Side-chain swaps in a minibinder against isoleucyl-tRNA synthetase

The target was a sequence from Bacteroidota isoleucyl-tRNA synthetase, possibly a single domain: MALDITISDELREEGIARELVNRIQNLRKDSGLDVTDKIKLSIQQHEAINGAVEKHKGYIGAQTLAAEVKLVEKCNESTSVTVELETDLETAIFIEKL

The starting design was a 68-residue minibinder: GLNEFEAFDLAERVLERVIAEAPEEERRRLQEVYPMLLNYFYKEVYRRGLSEEEAEEFAREMVRRRLQ

Backbone model:
Amino acid sequence: MALDITISDELREEGIARELVNRIQNLRKDSGLDVTDKIKLSIQQHEAINGAVEKHKGYIGAQTLAAEVKLVEKCNESTSVTVELETDLETAIFIEKL
Amino acid sequence: GLNEFEAFDLAERVLERVIAEAPEEERRRLQEVYPMLLNYFYKEVYRRGLSEEEAEEFAREMVRRRLQ
Repeated sequence: MALDITISDELREEGIARELVNRIQNLRKDSGLDVTDKIKLSIQQHEAINGAVEKHKGYIGAQTLAAEVKLVEKCNESTSVTVELETDLETAIFIEKL
Repeated sequence: GLNEFEAFDLAERVLERVIAEAPEEERRRLQEVYPMLLNYFYKEVYRRGLSEEEAEEFAREMVRRRLQ
């Protein structure tokens, strides 16, 4: 490997955090939320995602106006949205307007 | 310079410190809009390439204006 494994993991986690924000912002818009509406955010846990969410919860929350950002075992399939974060990496997200 | 995530971490640390220095009632008012303040502030830290000292000066002025 040409780079430190720790640095590579950090860059992947930053990328996942950035893509999560993009997907959540799209979900806000598609759900008809006002740009100032606050939400509660649930993200379905996944081994490749959990570290990114825990490390970057503040960033994700600030960018999406989420008063709460939590990892959950499983989102409700009928109300959540499946989002692709990387090639072959998907999860579910669910937002509740406050 | 700092990347976006490093700028956010710096901004969060600085803004929390500045807000913690405010009297209780002012803290409550700032906390009502905290996500919005932080989102704006970190983007300015990143865009301008502010040092920690410059970021603290910016945050103090931003908070002062918000409380007026």

The site lay on the target's helices and nearby loops. From the binder's first helix, Glu4 formed a salt bridge with target Arg18 and both hydrogen-bonded to and rested against target Tyr59. Binder Phe5 sat among target Glu14, Ala17, Arg18, His56 and Tyr59, while binder Phe8 covered target Gly58, Tyr59 and Ala62. From the binder's second helix, Glu32 made a backbone hydrogen bond with target Lys38, Leu38 met target Ala62, and Tyr42 lay against target Tyr59 and Gln63, hydrogen-bonding to the latter.

All structures and outcomes here were computed, and none was tested experimentally. Each candidate carried swaps in the binder and was compared with the incumbent, the best design up to that point.

1. N3V, F5L and P35L were made together. Binder Phe5 had filled its pocket, while Asn3, in a loop, had grazed target Glu14, and Pro35 had grazed target Ala62 and Leu65. The predicted call was worse. No reliable pose emerged. Losing the aromatic ring was a plausible cause, but the swaps could not be separated.

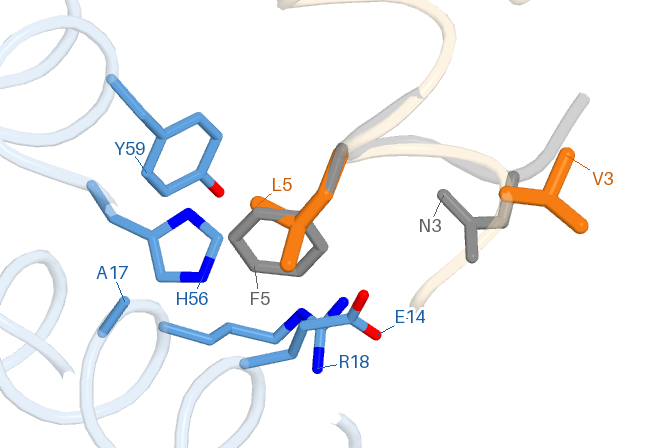
F5L and N3V laid onto the earlier pose near target Glu14, Arg18 and Tyr59, with old side chains gray, new ones orange and target residues blue. The close-ups each come from a single predicted structure, whose polar contacts are dashed; the text goes by what most predictions agree on, which may be fewer bonds.

2. F5I, E12H and K43Q changed the same pocket residue and two marginal contacts, binder Glu12 with target Gly58 and binder Lys43 with target Gln63. The variant was predicted to bind worse. Its placement was uncertain. Isoleucine lacks phenylalanine's flat face, although the other swaps may also have contributed.

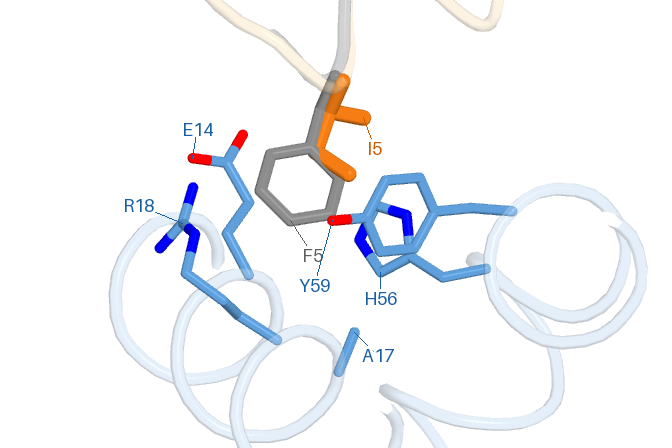
F5I laid onto the earlier pose, with target Ala17, Arg18, His56 and Tyr59.

3. M36Y replaced a second-helix methionine that had only brushed target Leu65. In predicted binding, it was a step backward from the incumbent. The variant found no dependable pose, so contacts offered no explanation.

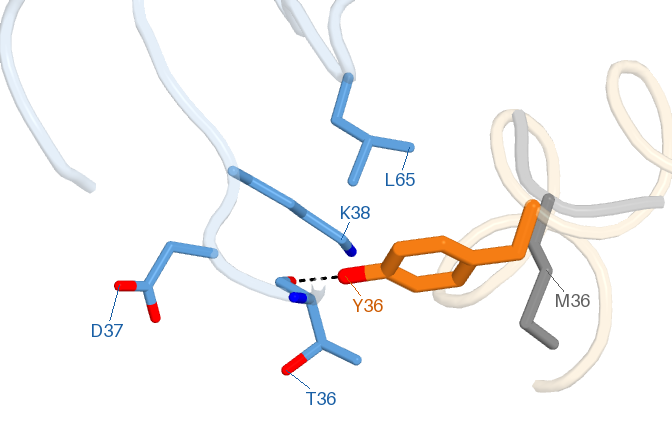
M36Y with target Thr36, Asp37, Lys38 and Leu65.

4. P35I, M36Y and N39S altered three second-helix residues that had lightly touched the target: Pro35 at Ala62 and Leu65, Met36 at Leu65, and Asn39 at Ala62 and Gln63. The computed call was better, and this candidate became the incumbent. Binder Ile35 nestled against target Ala62, Leu65 and Ala66. Binder Tyr36 hydrogen-bonded to the backbone of target Thr36 and lay against target Lys38 and Leu65, while binder Ser39 bonded to the backbone of target Ala62. The hydrogen bonds from binder Glu32 and Tyr42 disappeared. No swap could be credited individually, but since M36Y alone had fared worse, the tyrosine apparently needed one or both new neighbors.

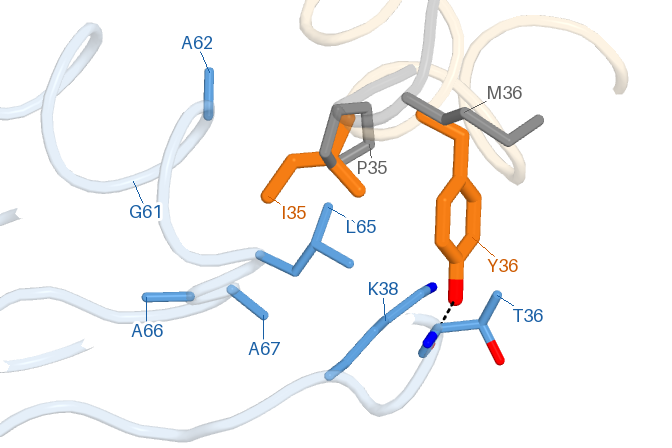
P35I and M36Y with target Thr36, Lys38, Ala62, Leu65 and Ala66.

5. S39V replaced the serine that bonded to the backbone of target Ala62. The variant was expected to bind worse. It could not be placed with confidence. Valine has no hydroxyl and branches close to the backbone, and either feature could have disturbed this close approach.

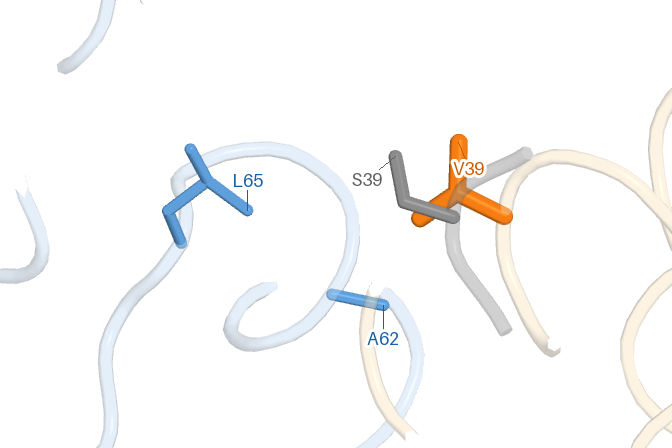
S39V with target Ala62 and Leu65.

6. F5Y added a hydroxyl to the ring lying among target Glu14, Ala17, Arg18, His56 and Tyr59. In modelled binding, it was a large step backward. No convincing pose remained. The pocket probably had neither room nor a bonding partner for the hydroxyl, so aromaticity alone seemed insufficient.

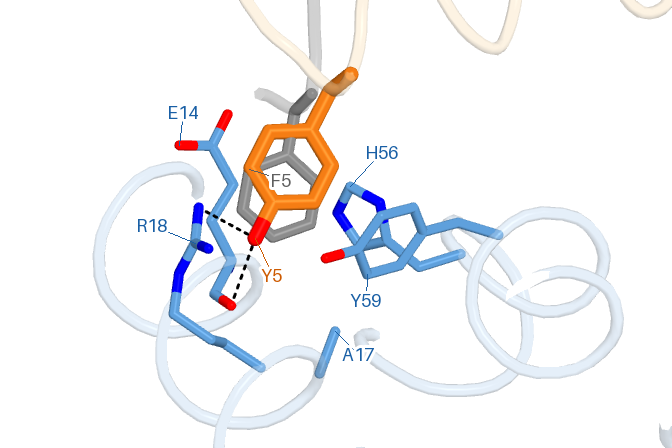
F5Y with target Glu14, Ala17, Arg18, His56 and Tyr59.

7. L38F put an aromatic ring where binder Leu38 had rested on target Ala62. The predicted call was far worse. The complex had no well-defined arrangement, perhaps because the larger, stiffer side chain crowded the space between binder and target.

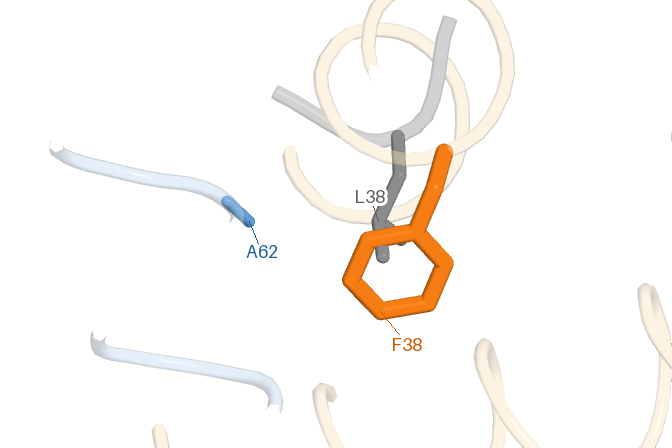
L38F with target Ala62.

8. E4D shortened the acidic side chain that engaged target Arg18 and Tyr59. The variant was predicted to bind about as well, and the incumbent stayed. Aspartate kept the salt bridge and hydrogen bond but no longer packed against Tyr59, and binder Glu32 regained its backbone bond with target Lys38. The carboxylate seemed to matter more than chain length.

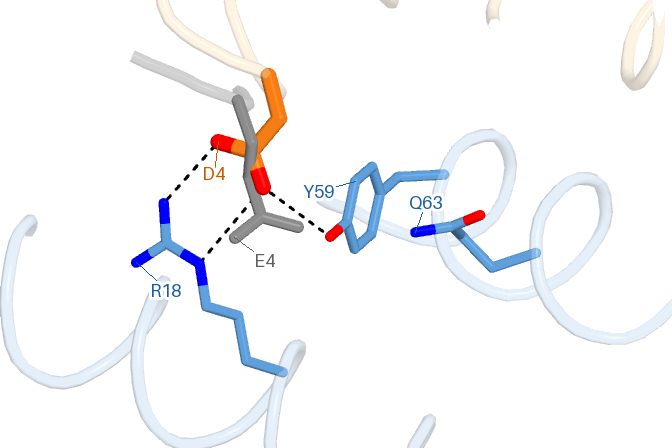
E4D with target Arg18, Tyr59 and Gln63.

9. E4L made that same partner of target Arg18 and Tyr59 nonpolar. In computed binding, it was a step down from the incumbent. Leucine still lay against Tyr59 but lost both polar interactions. Hydrogen bonds returned from binder Glu32 to target Lys38 and from binder Tyr42 to target Gln63, apparently without compensating. Together with E4D, this suggested a preference for negative charge beside target Arg18.

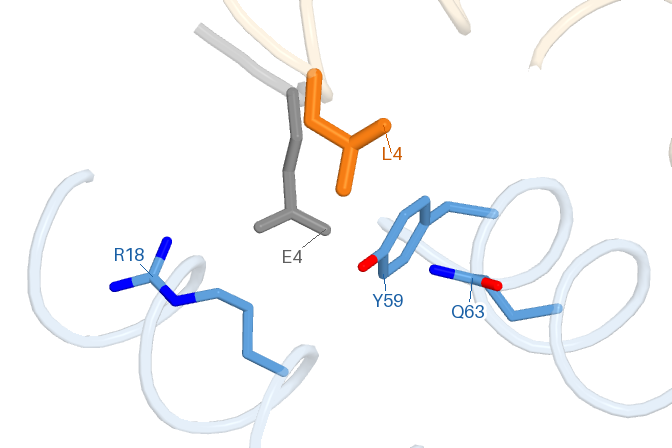
E4L with target Arg18, Tyr59 and Gln63.

10. Y36P replaced the tyrosine that bonded to the backbone of target Thr36 and covered target Lys38 and Leu65. The modelled call was far worse. No trustworthy pose was found. Proline cannot supply that hydrogen bond and may also have distorted the binder's second helix.

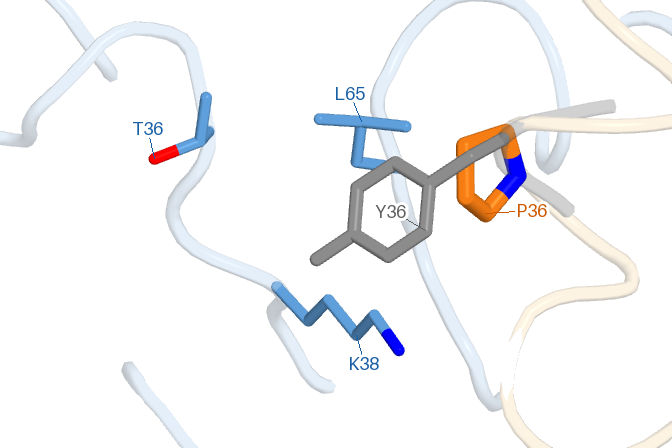
Y36P with target Thr36, Lys38 and Leu65.

11. Y42S shrank a second-helix residue that by then only skimmed target Tyr59 and Gln63. The variant was predicted to bind far better and became the incumbent. Binder Ser42 hydrogen-bonded to target Gln63, while binder Ile35 lost its packing against target Ala62. A short hydroxyl side chain probably reached the glutamine without having to fit a bulky, little-used ring into the interface.

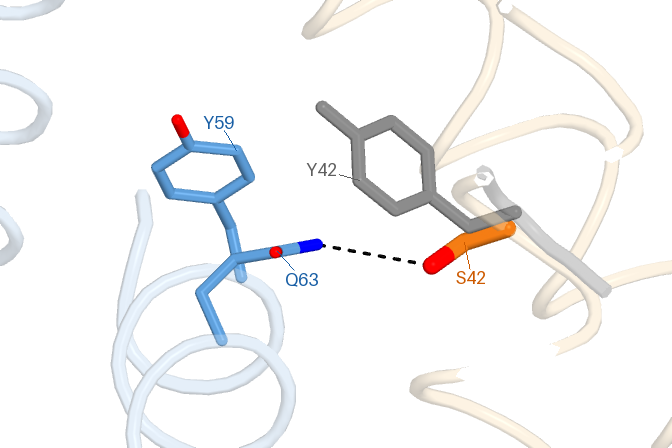
Y42S with target Tyr59 and Gln63.

12. E12R reversed the charge of a first-helix residue that had no consistent contact with the target. In predicted binding, it was a large step backward. Arginine made no lasting contact either, but the pose shifted. Local contacts did not explain the loss; altered electrostatics within the binder or toward the target was one possibility.

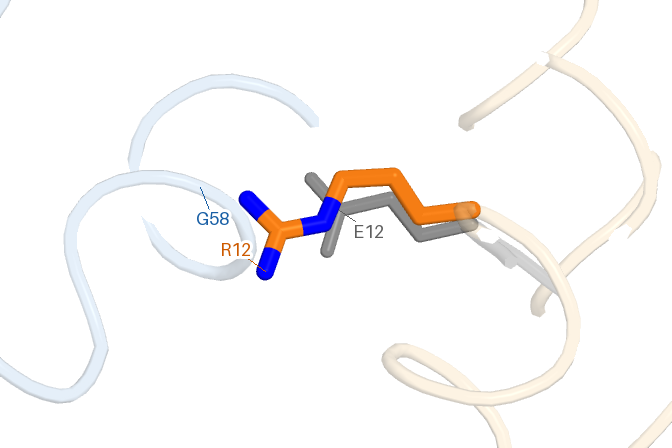
E12R with target Gly58.

13. E32A trimmed a second-helix glutamate that only grazed target Lys38. The computed call was no difference, and the swap was not kept. Alanine touched the lysine just as lightly, suggesting that this acid, unlike binder Glu4, contributed little.

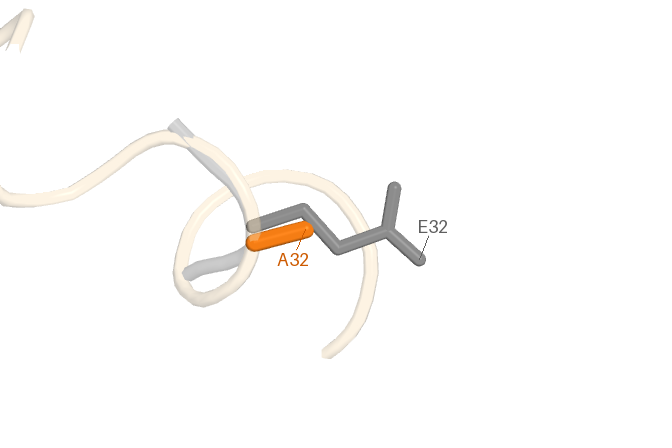
E32A, with no target residue near enough to be drawn.

14. Y36H put a smaller ring in place of the tyrosine, which bonded to the backbone of target Thr36 and lay against target Thr36, Lys38 and Leu65. The variant was expected to bind about as well, and the incumbent stood. Histidine kept the hydrogen bond and the packing against Lys38 and Leu65. Binder Glu32 recovered its backbone bond with target Lys38, and binder Ile35 gained contact with target Gly61 and Ala62. Either ring appeared adequate in this setting, probably because both could donate a hydrogen bond.

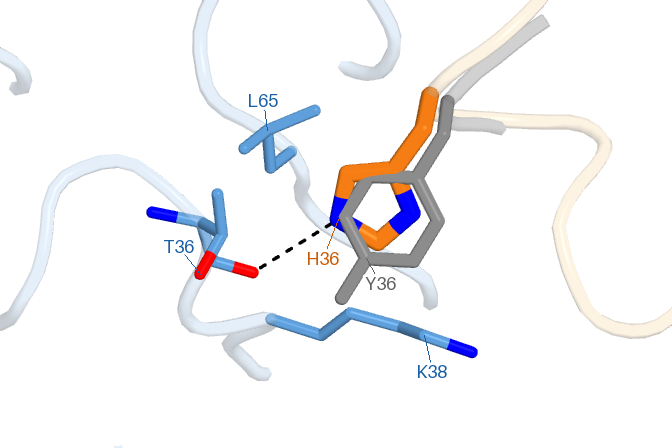
Y36H with target Thr36, Lys38 and Leu65.

15. L38I moved the branch point of the binder side chain resting on target Ala62. In modelled binding, it was an improvement, and it was carried forward. Isoleucine made only faint contact with Ala62, while binder Ser39 now packed against that residue. Binder Tyr36 stopped packing against target Thr36, and binder Ser42 lost its bond to target Gln63. The contacts did not clearly explain the gain, though, taken with L38F, it suggested that less bulk toward Ala62 let the helix settle.

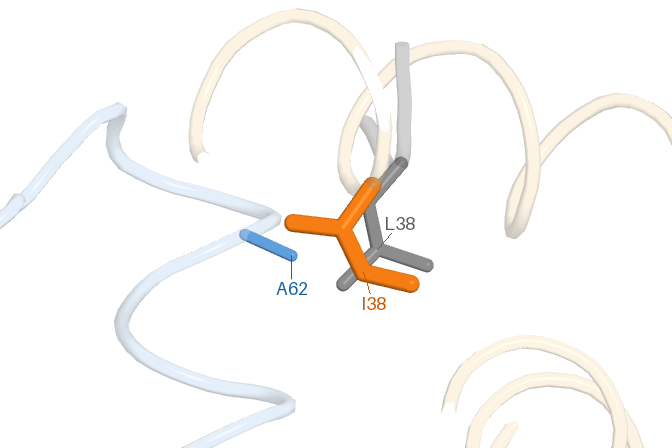
L38I with target Ala62.

16. F5R, Y36E and K43R put charges at binder Phe5, in its pocket, and Tyr36, beside target Thr36, Lys38 and Leu65, and changed Lys43, which brushed target Gln63. The predicted call was far worse. No credible pose resulted. Arginine might have been repelled by target Arg18, and glutamate would not normally donate a hydrogen bond, but no single swap could be blamed.

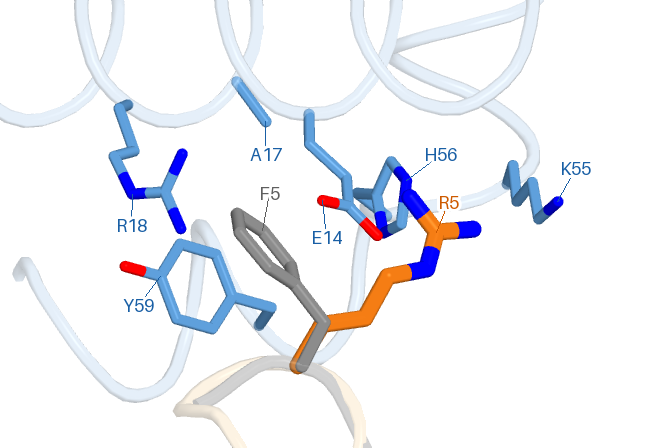
F5R laid onto the earlier pose, with target Glu14, Arg18, Lys55, His56 and Tyr59.

17. S39T added a methyl group to the serine that bonded to and packed against target Ala62. The variant was predicted to bind far worse. Threonine kept the backbone hydrogen bond but packed against target Leu65 instead of Ala62. Since valine had also fared worse, branching was the likely problem, and a hydroxyl did not offset it.

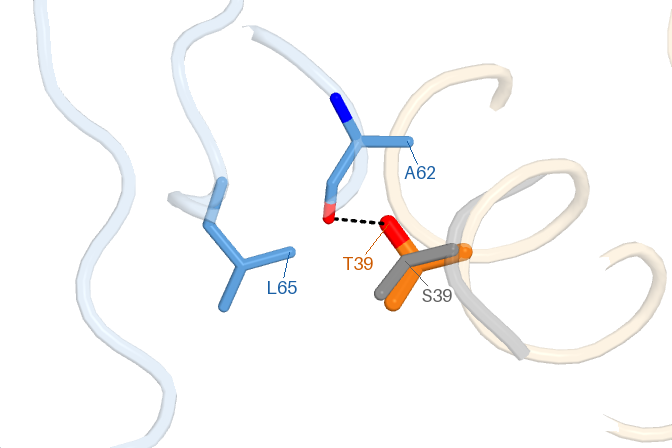
S39T with target Ala62 and Leu65.

18. F8L replaced the first-helix ring covering target Gly58, Tyr59 and Ala62. In computed binding, it was a large step backward. Leucine reached Gly58 and Tyr59 but not Ala62, and binder Glu4 lost both its hydrogen bond and its packing with Tyr59. The broad ring probably covered the surface left open by the small target residues and helped seat the helix.

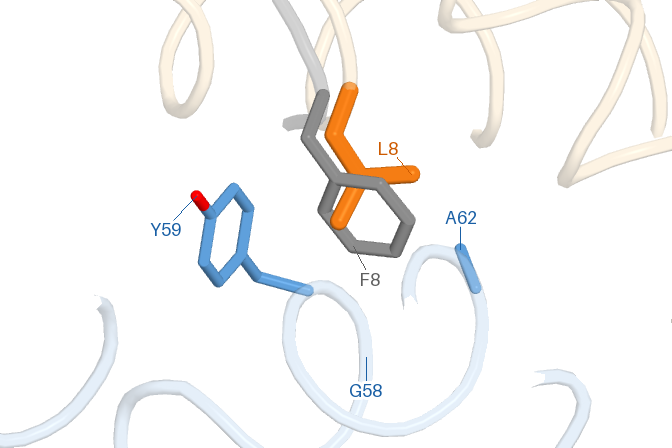
F8L with target Gly58, Tyr59 and Ala62.

The best design overall was candidate 15, which carried P35I, M36Y, L38I, N39S and Y42S. It had a confidently modelled interface and was predicted to bind far better than the starting design.

Its sequence was: GLNEFEAFDLAERVLERVIAEAPEEERRRLQEVYIYLISYFSKEVYRRGLSEEEAEEFAREMVRRRLQ

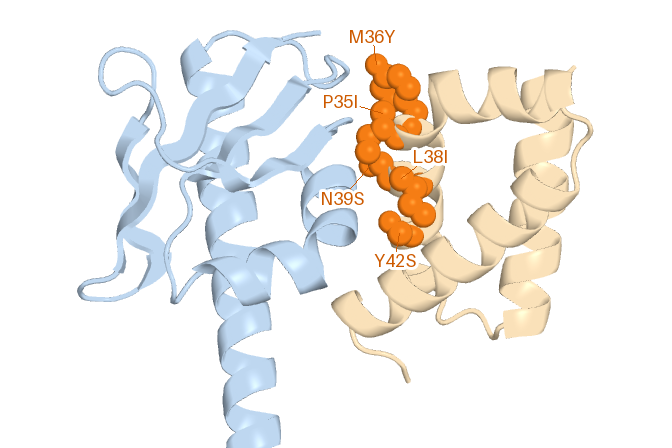
The whole final complex, with the target pale blue, the binder pale orange and side chains differing from the start as orange spheres.

On the binder's first helix, the predictions favored an acid at position 4 for target Arg18 and Tyr59, phenylalanine at 5 for the adjoining pocket, and phenylalanine at 8 over target Gly58, Tyr59 and Ala62. On the second helix, they favored a jointly introduced set: hydrophobic Ile35 against target Lys38, Leu65 and Ala66, a hydrogen-bonding ring at 36 (tyrosine or histidine) for the backbone of target Thr36, and small, unbranched Ser39 against target Ala62. Isoleucine was preferred at binder position 38 and serine at 42, although neither made strong contacts in the final model, and position 32 tolerated alanine.

The predictions argued against leucine at binder positions 4 and 8, tyrosine at 5, arginine at 12, proline at 36, phenylalanine at 38 and branched side chains at 39. Overall, they favored close-fitting rings on the first helix and compact side chains where the second passed target Ala62 and Gln63.